Tuning a minibinder against a NifU-like protein

The target was a NifU-like protein, with this sequence: MDDNREKIIEHSENPRNRGSMADPDGIGEIGNASSDVHLRVFIRVEENTITDIMYEIRDCPTSLACASIMTELAIGKDLDEAVTIEGEDIANALGGLPEDKLHSPNRAARALQEAIIDHVYRRRGA

The starting minibinder had this sequence: SEEEKERERKIRGLERILEVLEKFMKEAEEEIKSGENSEEAKEEYEKYKKLYEKVAEKLKEVEQ

All structures and effects on binding described here were computed rather than measured.

The first variant, Arg16→Tyr, was predicted to bind more poorly than the starting design, which remained the reference, meaning the best design so far. On the binder's first helix, Arg16 had rested against the target's Asp80 and Thr84. With tyrosine there, the binder could not be placed reliably, leaving no new contacts to explain the drop.

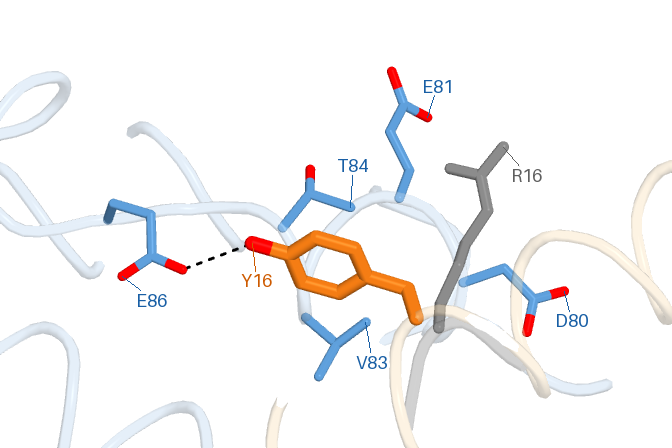
Arg16→Tyr near the target's Asp80, Val83 and Thr84, with the old side chain in gray, the new one in orange and target residues in blue. In every panel, a dashed line is a polar contact in that particular model; some don't hold up in repeat predictions, and the text doesn't count them.

Taken alone, Leu21→Phe was expected to bind far less tightly than the reference and was dropped. Leu21, also on the first helix, had sat against the target's Ile117, and the variant gave no dependable binding arrangement. Phenylalanine is hydrophobic too, but its rigid ring may have been too bulky for this spot.

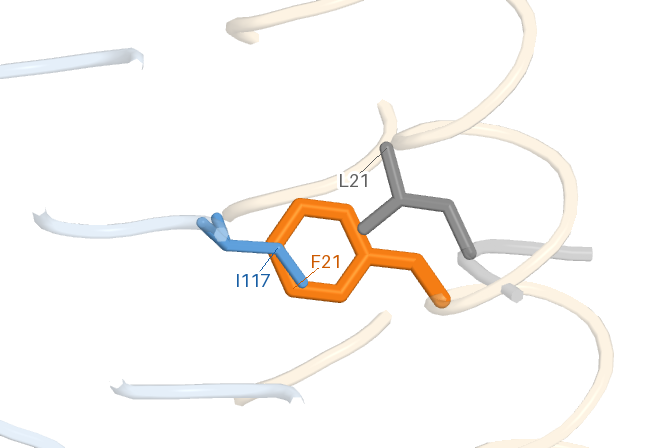
Leu21→Phe beside the target's Ile117.

Next to the reference, Ser38→Val bound about equally well in the prediction, so serine stayed. Neither residue at this second-helix position kept any lasting contact with the target, which probably explains the indifference. A new contact between the binder's Tyr48 and the target's Arg110 brought no evident benefit.

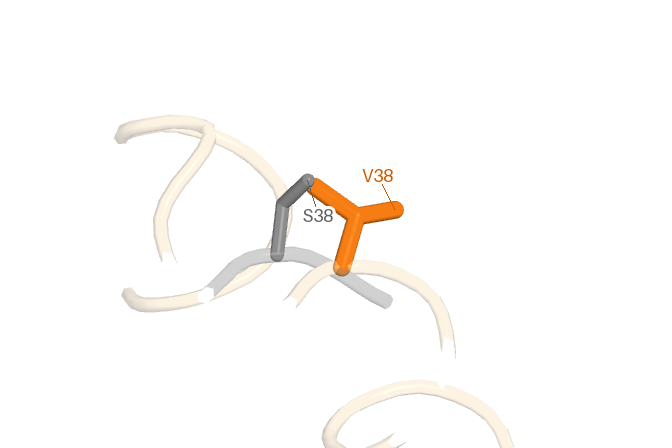
Ser38→Val on the binder, with no target residue near enough to be drawn.

With Val20→Leu, predicted binding was better, and this variant became the reference. On the first helix, valine had touched the target's Val83 and Gln113, whereas the longer leucine touched only Gln113 and the binder shifted. Its Tyr48 settled against the target's Glu114, while its Phe24 and Leu51 left the target's Glu114 and Tyr121, respectively, and its Lys23 lost a hydrogen bond to Gln113. The new seating may have been a better fit, but the contacts alone did not explain the gain.

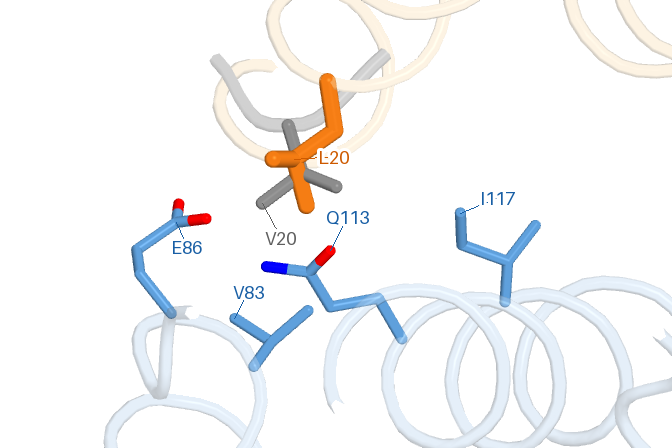
Val20→Leu among the target's Val83, Glu86, Gln113 and Ile117.

On its own, Leu14→Lys was predicted to loosen binding greatly, and it was rejected. This first-helix leucine had only grazed the target's Val120, while lysine formed a salt bridge with the target's Asp80. The binder shifted: its Leu51 regained the target's Tyr121, but its Tyr48 lost a hydrogen bond to the target's Arg110 and contact with Glu114. Reaching the new partner may have pulled the binder out of a better position.

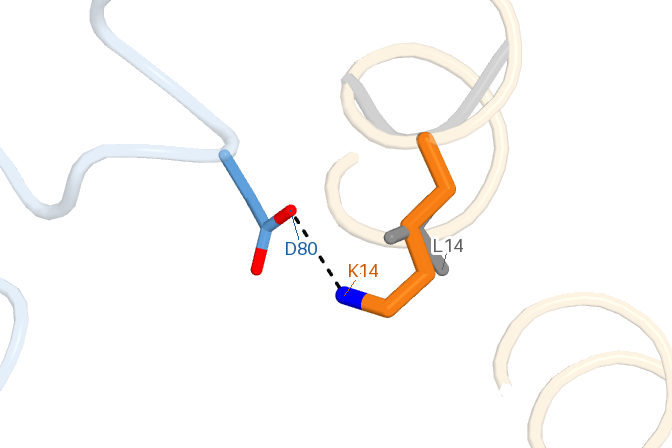
Leu14→Lys near the target's Asp80, with the old binder laid onto the new pose.

Compared with the reference, Leu20→Arg bound worse in the model, so leucine stayed. Arginine kept leucine's contact with the target's Gln113 and also touched its Thr84, hydrogen-bonded to its Val83 backbone and formed a salt bridge with its Glu86. The binder's Arg16 gained a hydrogen bond to the target's Asp80 backbone as well. Perhaps these additions did not repay the cost of immobilizing a long, charged side chain and stripping away its water.

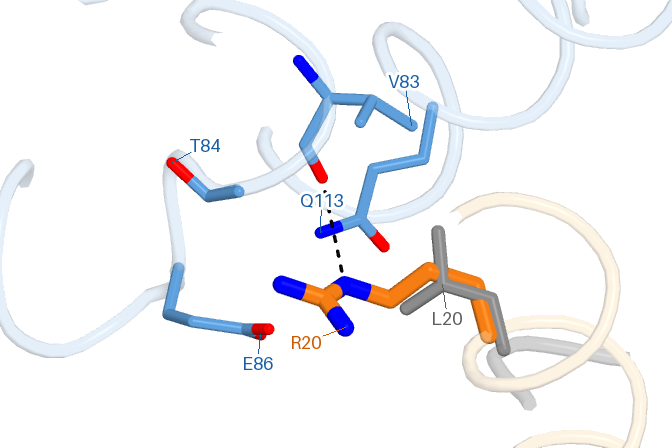
Leu20→Arg with the target's Val83, Thr84, Glu86 and Gln113.

When Arg16→Tyr was made on the reference carrying Leu20, predicted binding improved, and the swap was kept. Arginine here had only brushed the target's Val83 and Thr84, while tyrosine lay against both, offering a broad ring to their methyl groups. The same swap had hurt the starting design, which differed only at position 20. The shift that came with Leu20 plausibly created a place for the ring.

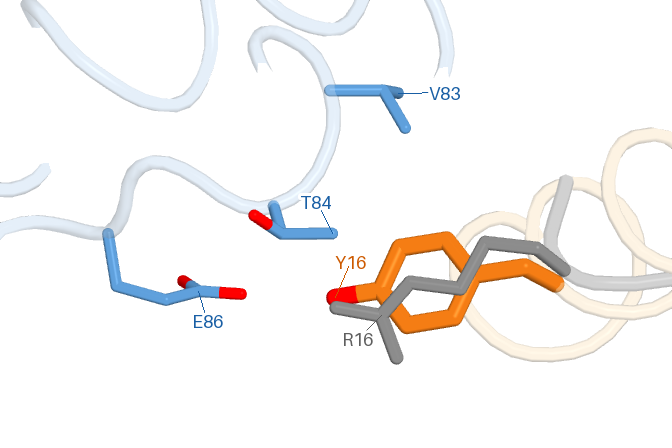
Arg16→Tyr beside the target's Val83, Thr84 and Glu86.

Taken alone, Phe24→Pro was expected to bind far less tightly than the reference and was discarded. Phenylalanine had leaned from the first helix onto the target's Arg110 and Gln113. The variant docked differently, with proline meeting the target's Val120, Tyr121 and Arg124. Proline both removes the aromatic surface and tends to kink helices, and either effect could have undone the original arrangement.

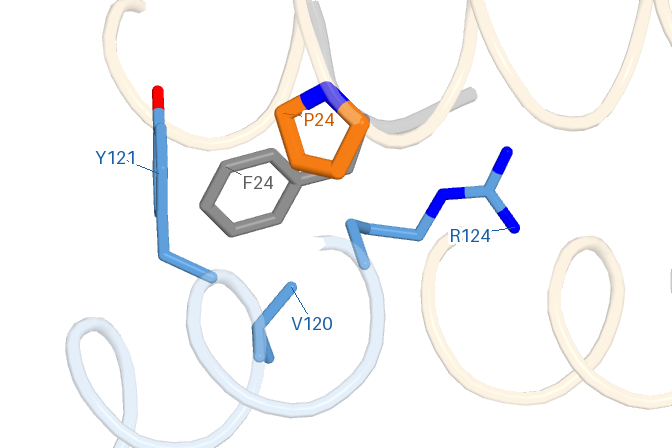
Phe24→Pro near the target's Val120, Tyr121 and Arg124, with the old binder laid onto the new pose.

Next to the reference, Glu27→Gln was predicted to bind far worse, so glutamate stayed. Its salt bridge from the first helix to the target's Arg110 became a hydrogen bond, and a new hydrogen bond from the binder's Tyr16 to the target's Glu86 did not compensate. Glutamine has nearly the same shape as glutamate, which points to the negative charge as the important feature.

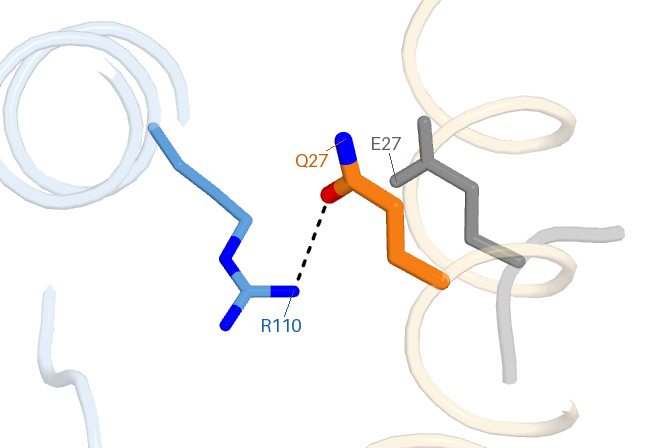
Glu27→Gln facing the target's Arg110.

With Leu51→Tyr, computed binding was far better, making this the new reference. On the second helix, leucine had scarcely reached the target's Ile117. Tyrosine nestled against the target's Ile117, Asp118 and Tyr121 and hydrogen-bonded to Asp118. The binder's Lys50 also met Tyr121, and its Lys58 gained a hydrogen bond to the target's Val120 backbone, though it neared the target's positive Arg123. Tyrosine seemed well matched to this mixed surface, with a ring for the hydrophobic part and a hydroxyl for the acid.

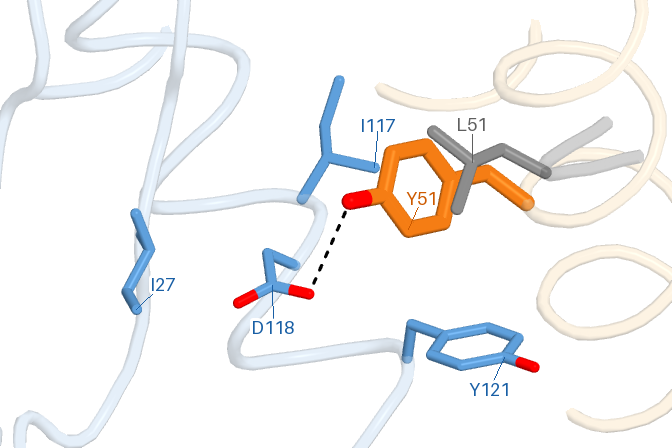
Leu51→Tyr among the target's Ile27, Ile117, Asp118 and Tyr121.

On its own, Tyr16→Phe was expected to bind about as tightly as the reference, which kept its tyrosine. Both rings lay against the target's Val83 and Thr84, and the binder's Lys58 picked up a contact with the target's Val120. The ring apparently did the work at position 16, with little help from the hydroxyl.

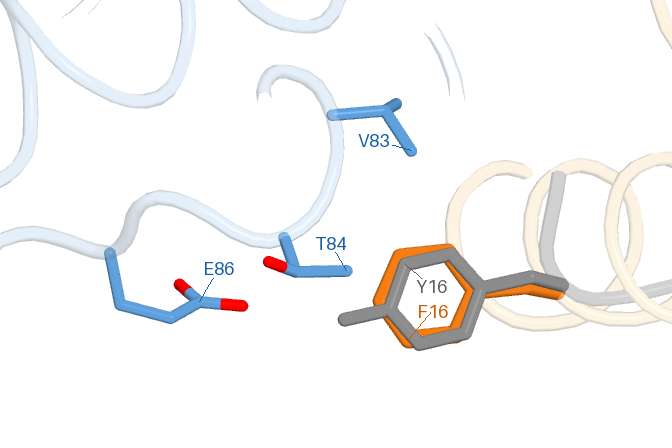
Tyr16→Phe beside the target's Val83, Thr84 and Glu86.

Against the reference, Ile17→Arg bound far worse in the prediction and was set aside. This first-helix isoleucine had covered the target's Ile117 and Val120. Arginine kept Ile117 but traded Val120 for a salt bridge with the target's Asp80. Among other rearrangements, the binder's Lys50 left the target's Tyr121, and its Lys58 lost the hydrogen bond to Val120. A charged group probably suited this hydrophobic patch poorly, even with a partner in reach.

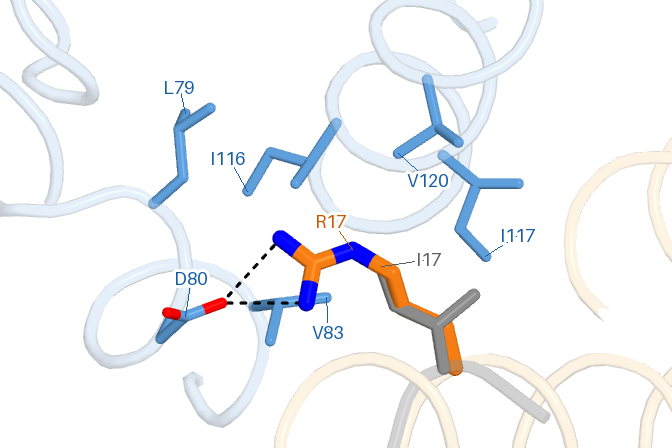
Ile17→Arg with the target's Asp80, Val83, Ile117 and Val120.

When Tyr51→Phe was made, predicted binding was poorer, so tyrosine stayed. Phenylalanine still touched the target's Ile117, Asp118 and Tyr121 but could not hydrogen-bond to Asp118, and the contacts of the binder's Lys58 rearranged. Since the swap removed only the hydroxyl, that hydrogen bond likely supplied part of tyrosine's advantage here.

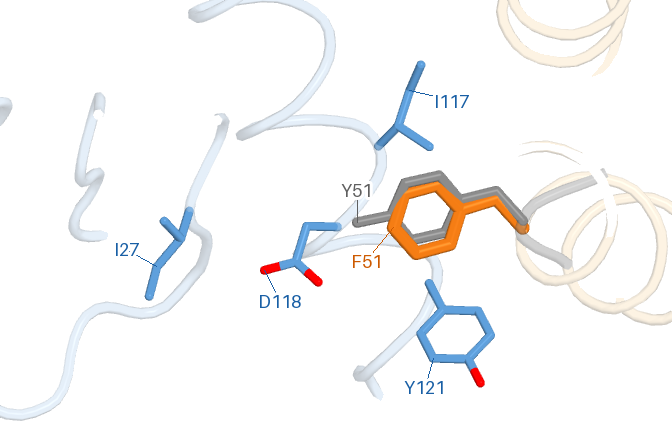
Tyr51→Phe among the target's Ile27, Ile117, Asp118 and Tyr121.

Taken alone, Lys58→Met was predicted to bind less tightly than the reference and was not kept. Near the end of the second helix, lysine had hydrogen-bonded to the backbone of the target's Val120, Arg123 and Gly125, and had lain along its Gly125 and Ala126. Methionine merely touched Val120. Lysine's amino group is a good donor for backbone oxygens, and losing it seemingly outweighed any relief from repulsion by Arg123.

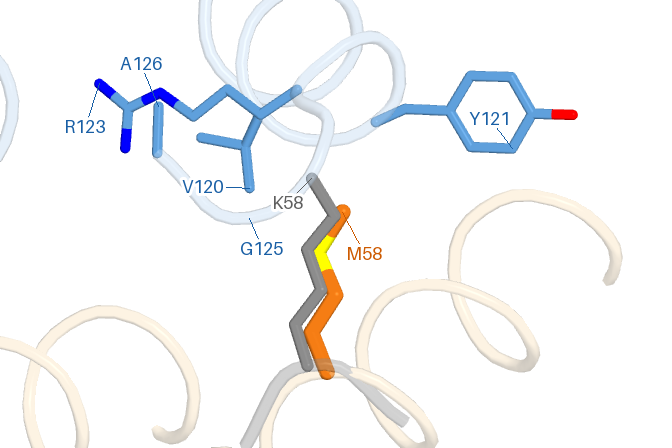
Lys58→Met near the target's Val120, Arg123, Gly125 and Ala126.

Next to the reference, Leu21→Glu bound worse in the model, and leucine was retained. Glutamate still reached the target's Ile117, but the binder's Tyr51 no longer pressed against the target's Asp118, and the binder's Glu44 came close to the target's similarly charged Glu114. Together with the earlier phenylalanine result, this suggested that position 21 needed both a nonpolar surface and a moderate size.

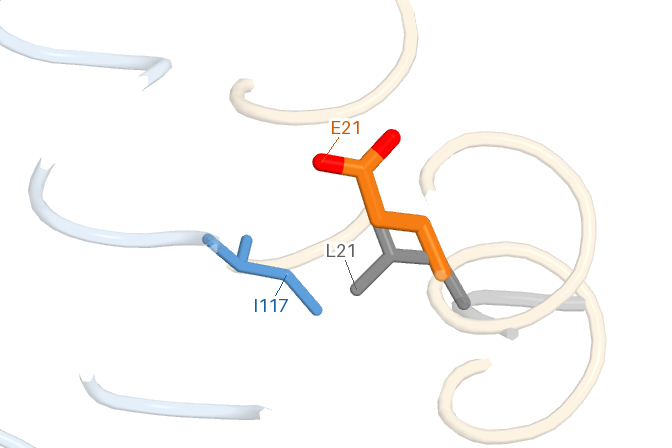
Leu21→Glu beside the target's Ile117.

With Lys58→Glu, binding was expected to be poorer, so the reference stood. Glutamate formed a salt bridge with the target's Arg123 and touched its Arg124, but lysine's backbone hydrogen bonds disappeared. Among other changes, the binder's Ile17 and Lys50 lost the target's Val120 and Tyr121, respectively. Like methionine, charged glutamate cannot donate side-chain hydrogen bonds, which may have mattered more than matching the nearby charge.

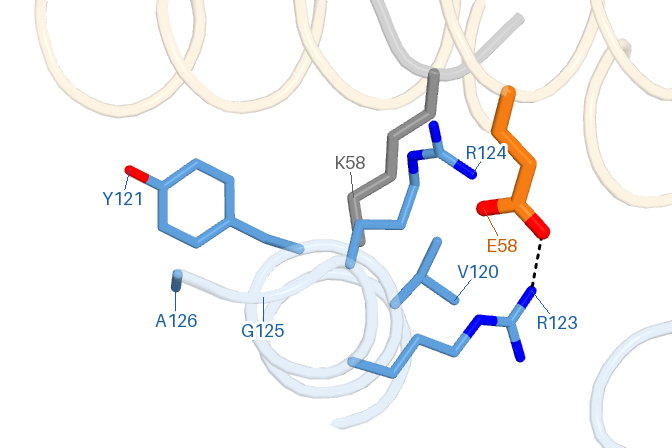
Lys58→Glu near the target's Val120, Arg123, Arg124 and Gly125.

On its own, Val55→Phe was predicted to bind far less tightly than the reference and was rejected. Valine, on the second helix, had only skimmed the target's Val120, while phenylalanine pressed against the target's Ile117, Val120 and Tyr121. Meanwhile, the binder's Lys58 drew away from the target's Arg123 and stopped lying along its Gly125 and Ala126. The ring may have overfilled the space between the proteins, though the contacts did not clearly account for so large a drop.

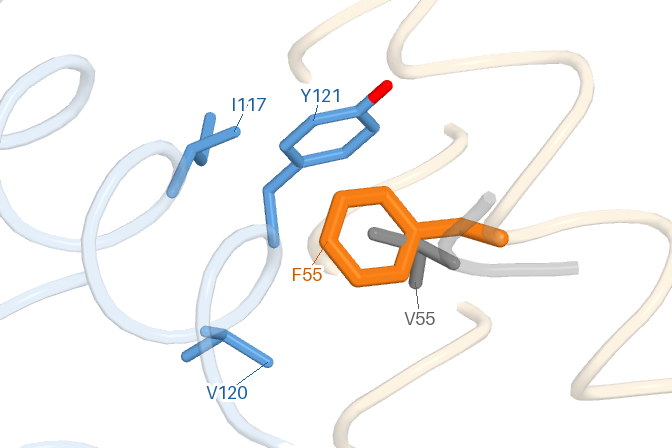
Val55→Phe with the target's Ile117, Val120 and Tyr121.

The best design overall was Val20→Leu + Arg16→Tyr + Leu51→Tyr. It was predicted to bind far better than the starting design, with a confidently modelled interface.

Its sequence was: SEEEKERERKIRGLEYILELLEKFMKEAEEEIKSGENSEEAKEEYEKYKKYYEKVAEKLKEVEQ

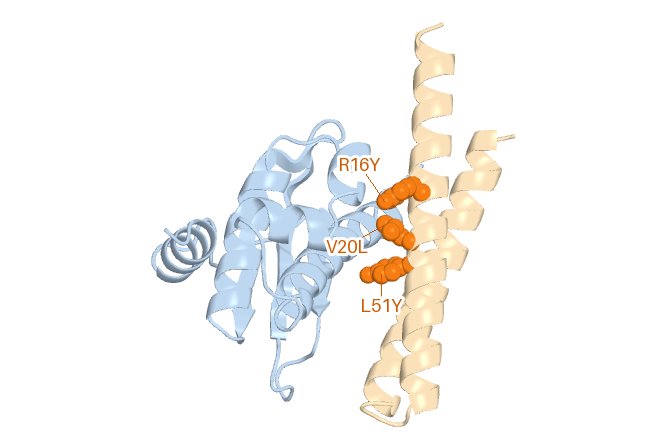
The whole final complex, with the target in pale blue, the binder in pale orange and the side chains that differ from the start as orange spheres.

The predictions favored a binder that covered the target's hydrophobic Ile117, Val120 and Tyr121 without crowding them. That meant medium-sized aliphatic side chains at binder positions 17 and 21, a small one at 55, and tyrosine at 51, where both the ring and its hydrogen bond to the target's Asp118 appeared to count. Leucine was preferred at position 20, against the target's Gln113. With it in place, either tyrosine or phenylalanine at 16 suited the target's Val83 and Thr84, while the binder's Phe24 covered the target's Arg110 and Gln113.

Around that core, the predictions favored a negative charge at binder position 27 for the target's Arg110, and lysine at 58 to donate hydrogen bonds to the target's backbone. In the final model, the binder's Lys47 also paired with the target's Glu114, its Tyr48 hydrogen-bonded to Arg110, and its Lys50 and Lys54 lay against Tyr121, although no swap tested those positions.

The predictions disfavored proline at binder position 24, bulky rings at 21 or 55, and the charged replacements tried at 14, 17, 20 and 21. They consistently preferred keeping those hydrophobic residues, even where a swap offered a new salt bridge to the target's Asp80 or Glu86.